L-threonylcarbamoyladenylate synthase and a nanobody binder: substitutions at the interface

The target is L-threonylcarbamoyladenylate synthase, and the binder is a nanobody, numbered straight along the chain shown.

Target sequence: MEVISADDLNLAIRAVEAGELVVLPTRRWYMICANASDRDACDRIFAGKGRARSKSLAYMLPHHAAAHDQFIMPPYAHLLASAFWPGDLAMILPWRDIRLGRKHEPVGVPNALVTMDSGPLGELALKSQVPIAATTANISDPSNTNAAGPAITTADVQQFVSEAGIDVAYCLDGGVCPLAHHLTIVDCTGTAPMLIRSGVVHQRSIQAAITPPRVRLQEGQP

Starting nanobody: QVQLVETGGGLVQAGGSLRLSCVASGGTVSDFSFGWFRQAPGKERDFVAGIIADTGSTYYQDSVKGRFTISRDNAKNTVYLQMNSLKPEDTAVYYCKAIKVPRGDDFDLSTVWGRGTLVTVSS

The two are predicted to dock like this:
């Protein structure tokens, strides 16, 4: 694993496009990344983490239009995306076209865990010619008694890569991840949202974003 | 495979109370986040109340806040919805929904719905 600076992000982009694994920081954790359409690359992540293949990786959106174009987004999901993306919220969304979902099966079918990152991982997703699947850099096995939380430094990433026995081409050094806390997860597969995991985005903020202002006049209405 | 069965619906007068139960089998309620939803005739299914597995935190739609309370009993493997000060507008079929909460990065996206239980609030 070669540690690279933010100036060398193109090395990570080319590597993931070539079917290699890379690790990028977010505000929360370092994330191991693969081409979401590359089953063999994603399987190396599952195997190295001891993660069941029935468990989904997260889909890293390149931009807002990709969310609308690829997923069925209820009105409240548009409000959540507007308020929190890019950021520290993930949504479970149904694929608009199940055939596209099957091409990206490692991120989930018929529903995907979807987010848009504000940092280098978001830039990777934006600039890559391939869809990006990612998950936290840690061993998933609950029996691991030495398990620290997910990686927050490049040293933590090196320890994870060694323990997992996986070949990672590059790790982008973003220093220490400042939040060291999980994505908030909202289930958006139905007509109403369901907050299923607390995280960086507080539940009060989520409720505020989806509560339509009953008495708020639209500015510019004569 | 977890399965959910709602009970406790019925006919009640306005101002009355009911307690709904969502009994889980084939899984442990503490591993799941739960939501109560309701569907009035001719309307879409709306969120009512939720409980987050890992923190036990609860949250409510504004229209029921202060009147409804979601809770869980791990010993009985059951999630409850206590509904007080019922109004005719609360008339609906009430559904329980579960989704497994990831421990760290171990995420399972499958969701489970119960069959629903009818609540009718007469004026």
């Amino acid at each position: 694993m070669e540690v690279i600076s933010a100036d060398d992000l193109n090395l990570a982009i080319r590597a993931v496009e070539a079917g290699e694994l890379v690790v990028l920081p977010t505000r929360r954790w370092y994330m191991i990344c693969a081409n979401a359409s590359d089953r063999d690359a994603c399987d190396r992540i599952f195997a190295g983490k001891g993660r069941a293949r029935s468990k989904s990786l997260a889909y890293m959106l390149p931009h807002h239009a990709a969310a609308h174009d690829q997923f069925i987004m209820p009105p409240y999901a548009h409000l959540l995306a507007s308020a929190f993306w890019p950021g520290d919220l993930a949504m479970i969304l149904p694929w608009r076209d199940i055939r596209l979902g099957r091409k990206h099966e490692p991120v989930g079918v018929p529903n995907a865990l979807v987010t848009m990152d504000s940092g280098p991982l978001g830039e990777l997703a934006l600039k890559s010619q391939v869809p990006i699947a990612a998950t936290t850099a840690n061993i998933s096995d609950p029996s691991n008694t030495n398990a620290a939380g997910p990686a927050i430094t490049t040293a933590d990433v090196q320890q994870f890569v060694s323990e997992a026995g996986i070949d990672v081409a590059y790790c982008l050094d973003g220093g220490v991840c400042p939040l060291a806390h999980h994505l908030t997860i909202v289930d958006c597969t139905g007509t109403a949202p369901m907050l299923i995991r607390s995280g960086v985005v507080h539940q009060r903020s989520i409720q505020a974003a989806i509560t339509p202002p009953r008495v708020r006049l639209q500015e510019g209405q004569p | 495979q977890v399965q959910l069965v709602e009970t406790g619906g019925g006919l009640v007068q306005a101002g009355g109370s009911l307690r709904l139960s969502c009994v889980a089998s084939g899984g442990t309620v503490s591993d799941f986040s739960f939501g109560w939803f309701r569907q009035a005739p001719g309307k879409e299914r709306d969120f009512v109340a939720g409980i987050i597995a890992d923190t036990g935190s609860t949250y409510y739609q504004d229209s029921v806040k202060g009147r409804f309370t979601i809770s869980r009993d791990n010993a009985k493997n059951t999630v409850y919805l206590q509904m007080n000060s019922l109004k005719p507008e609360d008339t609906a079929v009430y559904y329980c929904k579960a989704i497994k909460v990831p421990r760290g990065d171990d995420f399972d996206l499958s969701t489970v719905w119960g069959r629903g239980t009818l609540v009718t609030v007469s004026s």

All structures and all gains, losses and ties in binding described here are computed estimates, not measurements.

The first candidate was built on the starting nanobody, which served as the reference, and carried two substitutions in the long CDR3 loop, I99Y and F107Q. In the reference, I99 packed on the target's I196. F107 packed on the target's L113 and I185, and its backbone shared an H-bond with the backbone of S56. Scoring I99Y with F107Q suggested much poorer binding to the target, so the reference stayed. The model placed the candidate too uncertainly for its new contacts to be read. One possible reason is that glutamine, being polar, suited the greasy L113 and I185 badly, but Y99 changed at the same time and may share the blame.

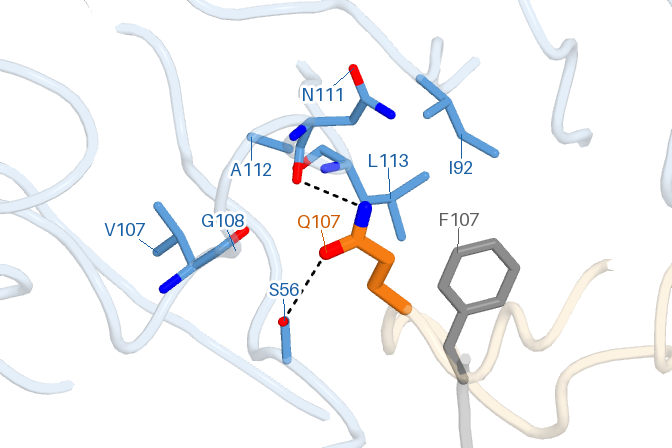
Close-up of F107Q, with the old side chain gray, the new one orange and target residues including S56, I92, A112 and L113 blue. Throughout, dashed lines are the polar contacts of just the one model drawn; the discussion ignores those that don't recur across predictions.

The next candidate combined F34L in CDR1 with Y59L at the end of CDR2. F34 made only slight contact with the target's M194. Y59 did more: its side chain H-bonded to the backbone of L195 and packed on that same residue. With F34L and Y59L, predicted binding deteriorated sharply versus the reference, which was kept. Again no trustworthy set of new contacts emerged. Leucine cannot form the H-bond that tyrosine made, which may have contributed, though this pair alone cannot separate the two substitutions.

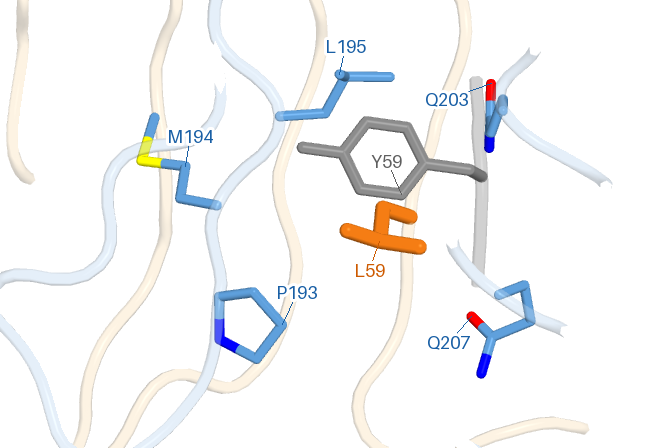
Close-up of Y59L with the target's P193, M194, L195, Q203 and Q207.

F34L appeared again, this time beside I52Y in CDR2. F34 still grazed M194, while I52 packed on the target's L195 and R197. Carrying F34L and I52Y, the binder was predicted to attach far less firmly, and the reference did not change. The position of the candidate on the target was unclear, so its contacts could not be compared. Tyrosine is much bulkier than isoleucine and may have crowded this spot, but F34L was present too.

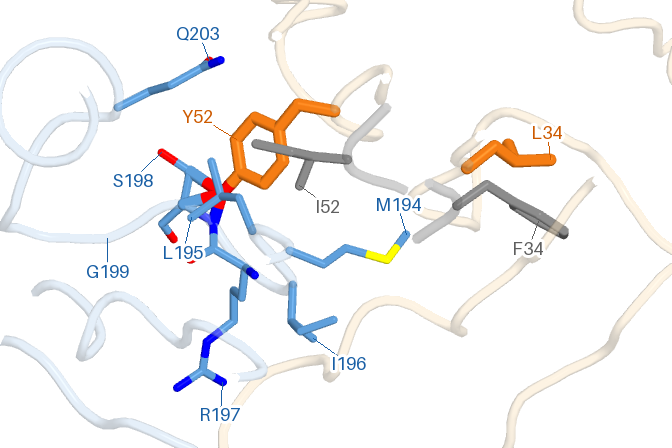
Close-up of I52Y and F34L with target residues including M194, L195, I196 and R197.

I52Y then returned with a different partner, S33Q in CDR1. S33 used its small side chain to H-bond to the backbone of the target's I196, and it packed on that residue as well. I52 had the same contacts as before, with L195 and R197. It seemed that the S33Q and I52Y variant would bind the target much more weakly than the reference, which therefore stood. Its predicted placement was too doubtful to show what replaced the old contacts. Both new side chains are larger than the old ones, so crowding is a fair guess, without saying which mattered more.

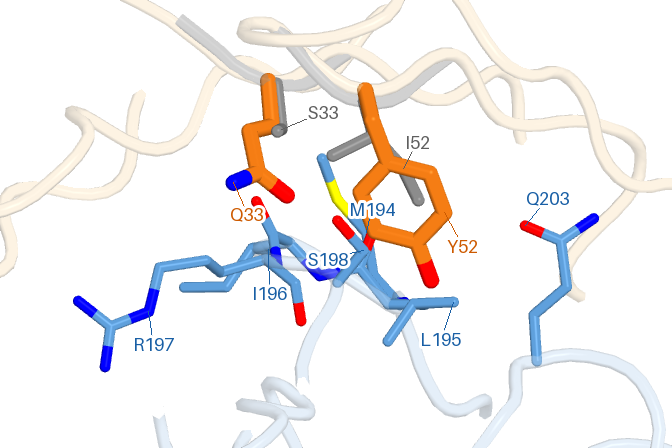
Close-up of I52Y and S33Q, the variant laid onto the earlier design's pose, with the target's M194, L195, I196 and R197 among the residues drawn.

A single substitution came next, Y59F in CDR2. It removed only the hydroxyl group from Y59, the residue that H-bonded to the backbone of L195 and packed against it. Relative to the reference, Y59F made the nanobody a poorer predicted binder, and the reference was retained. The new contacts could not be read with confidence. Phenylalanine keeps the ring but cannot make the tyrosine's side-chain H-bond, which is the likeliest reason.

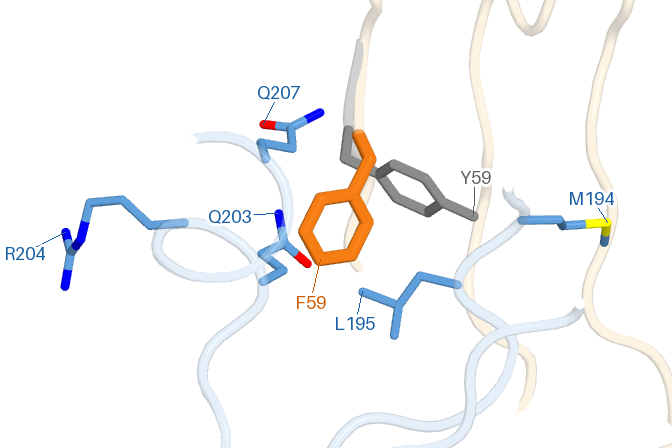
Close-up of Y59F, the variant laid onto the earlier design's pose, with the target's M194, L195, Q203 and Q207 among the residues drawn.

Another candidate paired S57V in CDR2 with D108E in CDR3. Both old residues sat at the edge of the contact area: S57 came just within reach of the target's Q203, and D108 just within reach of K55. Scoring S57V with D108E suggested poorer binding to the target, and the reference remained. No dependable picture of the new contacts was available. D108E keeps the negative charge, whereas S57V swaps a polar side chain for a greasy one, but nothing here shows which was responsible.

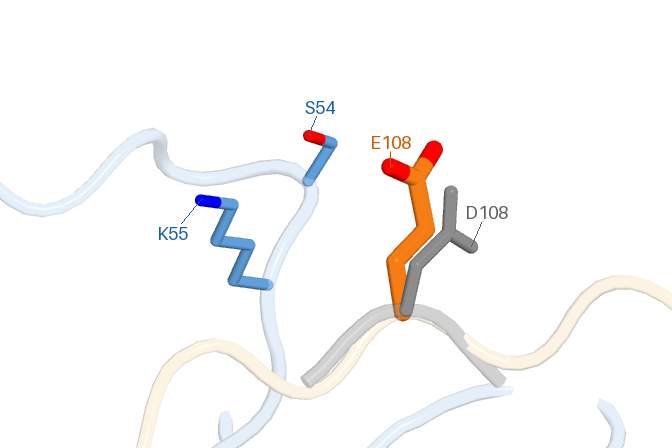
Close-up of D108E with the target's S54 and K55.

Y59F was then tried again, together with F34I in CDR1. F34 lightly touched M194, and Y59 made its H-bond and packing contact at L195. With F34I and Y59F, predicted binding held about steady versus the reference, which was not replaced. I34 kept the light touch on M194, while F59 packed on the target's Q203 and Q207 instead of L195. That new packing may have made up for the lost H-bond. Y59F alone had come out worse, so F34I may have helped, but it was never tested by itself.

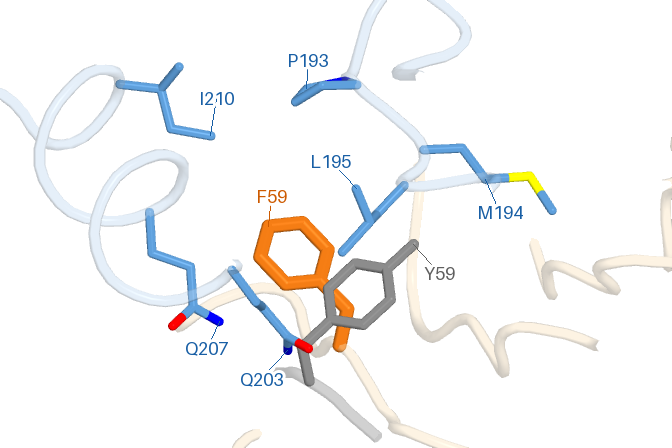
Close-up of Y59F with target residues including M194, L195, Q203 and Q207.

K100R, in CDR3, exchanged one positively charged side chain for another. K100 had no lasting contact with the target. Carrying K100R, the binder was predicted to attach with about equal firmness, and the reference was unchanged. R100 found no lasting contact either. With the charge preserved and nothing touched before or after, a neutral result is unsurprising.

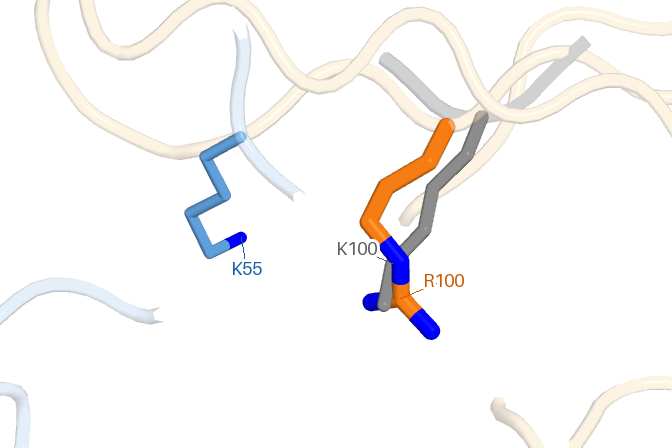
Close-up of K100R with the target's K55.

Two CDR3 positions changed in the following candidate, I99Y and R103P. I99 packed on I196, and R103 had no lasting contact with the target. It seemed that the I99Y and R103P variant would bind the target more strongly than the reference, so it became the new reference. Y99 H-bonded to the target's D187 and packed on D187, M194 and I196, while P103 lightly touched H182 and R197. Nearby, D105 gained a salt bridge with R28 and an H-bond to W29, and lost its backbone H-bond to R51. Tyrosine's polar hydroxyl and broad ring plausibly helped, but the gain belongs to the pair.

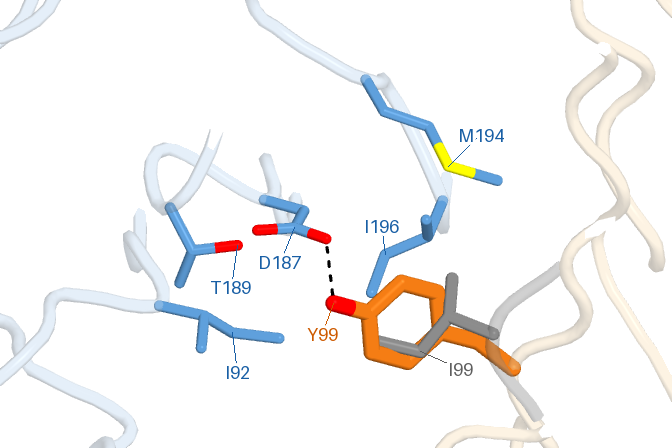
Close-up of I99Y with target residues including I92, D187, M194 and I196.

From this new reference, D106S was tried in CDR3. D106 formed salt bridges with the target's K49 and R51 and H-bonded to T135 and T136. Relative to the reference, D106S made the nanobody a much poorer predicted binder, and the reference was kept. S106 held only an H-bond to R51, and neighboring D105 lost its contacts with W29. Serine carries no charge, so it could not replace the salt bridges, which probably explains much of the loss.

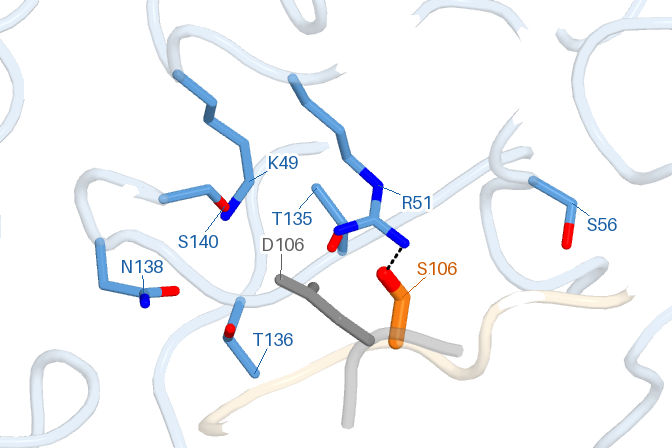
Close-up of D106S with target residues including K49, R51, T135 and T136.

The next candidate joined Y59N in CDR2 to G104T in CDR3. Y59 packed on M194 and L195, and its side chain H-bonded to the backbone of L195. G104 used its backbone to H-bond to the target's H182 and R197. Scoring Y59N with G104T suggested poorer binding, leaving the reference in place. N59 H-bonded to the backbone of P193 instead, and the backbone of T104 turned to N138. D105 lost its salt bridge with R28 and its H-bond to W29. Asparagine offers much less packing surface than tyrosine, a likely part of the cost, but G104T cannot be separated from it.

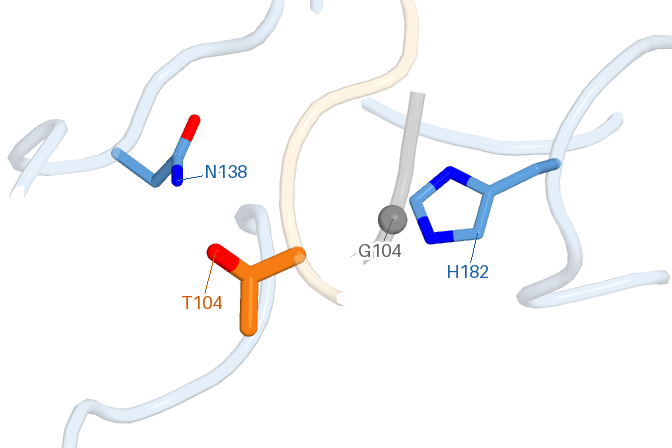
Close-up of G104T, the old binder laid onto the new pose, with the target's N138 and H182.

Y59L was now tested alone. Y59 still packed on M194 and L195 and H-bonded to the backbone of L195. With Y59L, predicted binding deteriorated versus the reference, which stayed. L59 packed on the same two residues but made no H-bond, and the binder's F37 and I52 lost their packing on M194 and R197. The missing polar group is the simplest explanation.

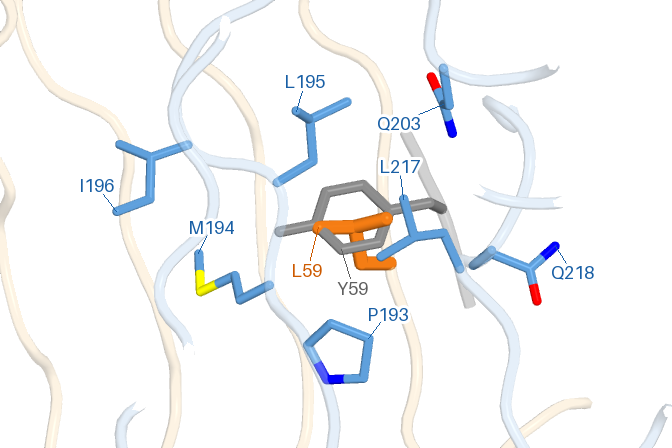
Close-up of Y59L with target residues including P193, M194, L195 and Q203.

T58A in CDR2 and P102G in CDR3 were then combined. T58 H-bonded through its backbone to the target's Q203, and P102 did the same to R197. Carrying T58A and P102G, the binder was predicted to attach more firmly, and this candidate became the reference. A58 only just touched Q203, G102 kept its backbone H-bond to R197, and V101 lost its packing on R197. These contacts do not explain the improvement, nor do they show which substitution brought it.

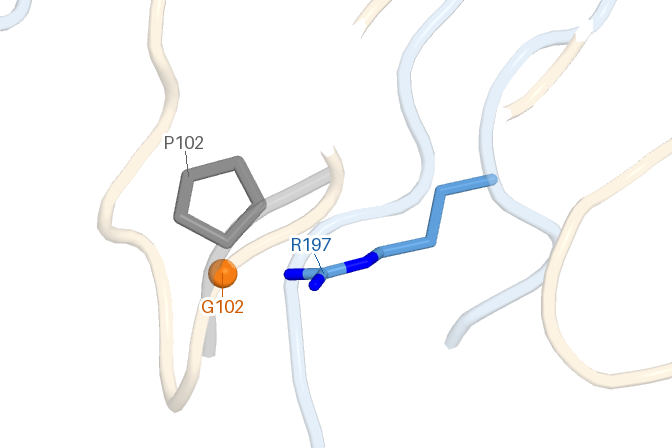
Close-up of P102G with the target's R197.

Position 59 came up again with Y59W. In this reference, Y59 packed on L195 and Q203. It seemed that the Y59W variant would bind the target more strongly than the reference, and it took over that role. W59 packed on L195, Q203, I206, Q207 and I210, and its side chain H-bonded to the backbone of P193. Tryptophan's larger aromatic surface, with a polar group still present, fits this result well.

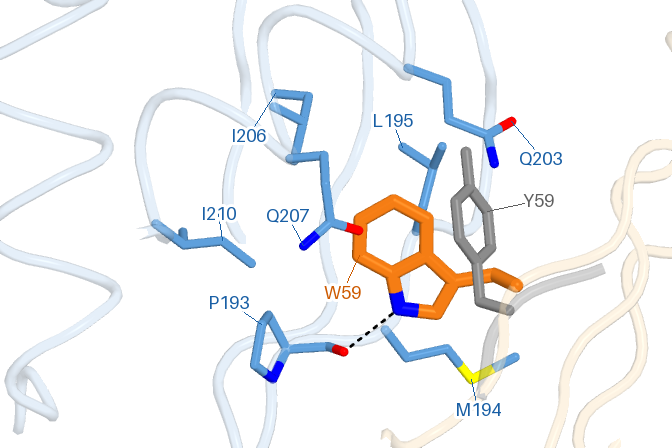
Close-up of Y59W with target residues including P193, L195, Q203, I206 and I210.

Y99I and P103E were tried together in CDR3. Y99 H-bonded to D187 and packed on M194 and I196, while P103 packed on the target's N138 and P150. Relative to the reference, Y99I with P103E made a poorer predicted binder, and the reference was kept. I99 packed only on I196, and E103 made just a glancing contact with H182 and R197. Isoleucine has no polar group to H-bond with D187, a probable factor, though P103E was changed as well.

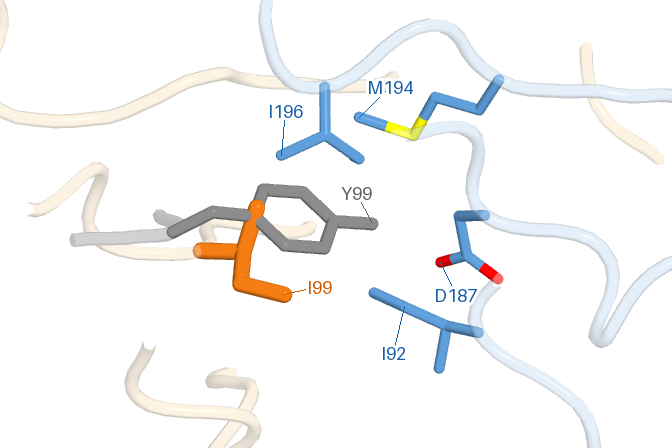
Close-up of Y99I with the target's I92, D187, M194 and I196.

G104A added a single methyl group in CDR3. G104 H-bonded through its backbone to H182 and R197. Scoring G104A suggested much poorer binding to the target, and the reference stood. The whole binder shifted on the target, and the backbone of A104 H-bonded to N138, as that of T104 had. Even this small increase in size may have been too much for a tight spot.

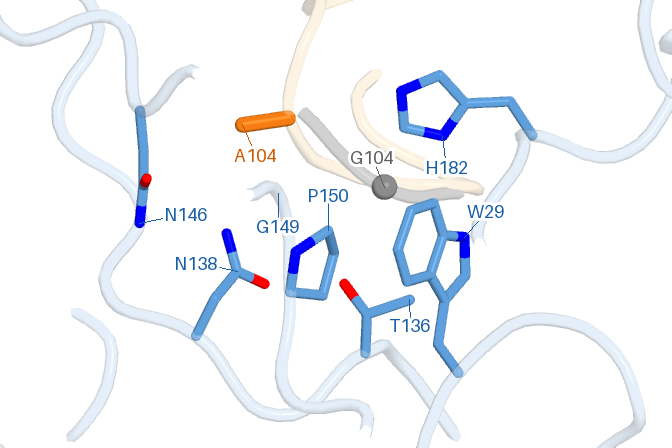
Close-up of G104A with target residues including W29, N138, P150 and H182.

The overall best was therefore the Y59W candidate, which carried T58A, Y59W, I99Y, P102G and R103P and was predicted to bind far better than the starting nanobody.

Best design: QVQLVETGGGLVQAGGSLRLSCVASGGTVSDFSFGWFRQAPGKERDFVAGIIADTGSAWYQDSVKGRFTISRDNAKNTVYLQMNSLKPEDTAVYYCKAYKVGPGDDFDLSTVWGRGTLVTVSS

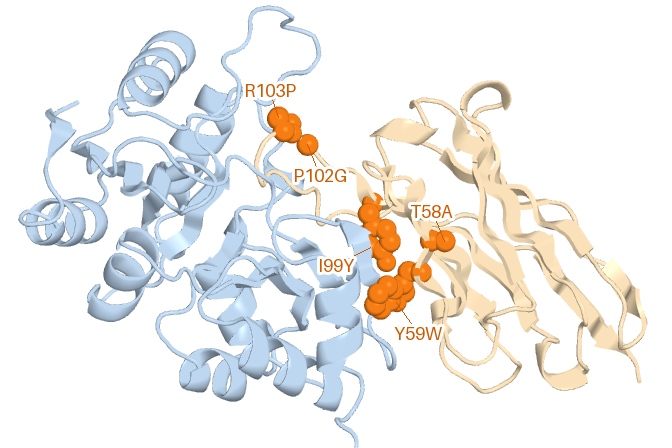
The whole final complex, with the target pale blue, the binder pale orange and the side chains that differ from the start shown as orange spheres.

The predictions favor a binder that meets this target's positive charges with acids and its greasy strip with shape and aromatic surface. D106 is the clearest anchor: it needs a negative charge for K49 and R51, and serine was a poor substitute. D105 reaches R28 in the best design, but it was never varied. Position 59 favors a large aromatic side chain that can also H-bond, with tryptophan ahead of tyrosine. Leucine alone was worse, and phenylalanine was worse alone but neutral beside F34I. Position 104 favors glycine, since alanine alone was costly and threonine lost in a pair.

Other lessons are less certain. Tyrosine at 99, facing D187, M194 and I196, looks favorable with proline at 103, but the two were never separated, and Y99 beside F107Q did badly. Alanine at 58 and glycine at 102 are supported only as a pair. Keeping S33, I52 and F107 seems prudent, because larger or more polar replacements there appeared only in losing pairs. Position 100 accepts lysine or arginine alike. The main things to avoid are losing the charge at 106, adding bulk at 104 and giving up aromatic surface or H-bonding at 59.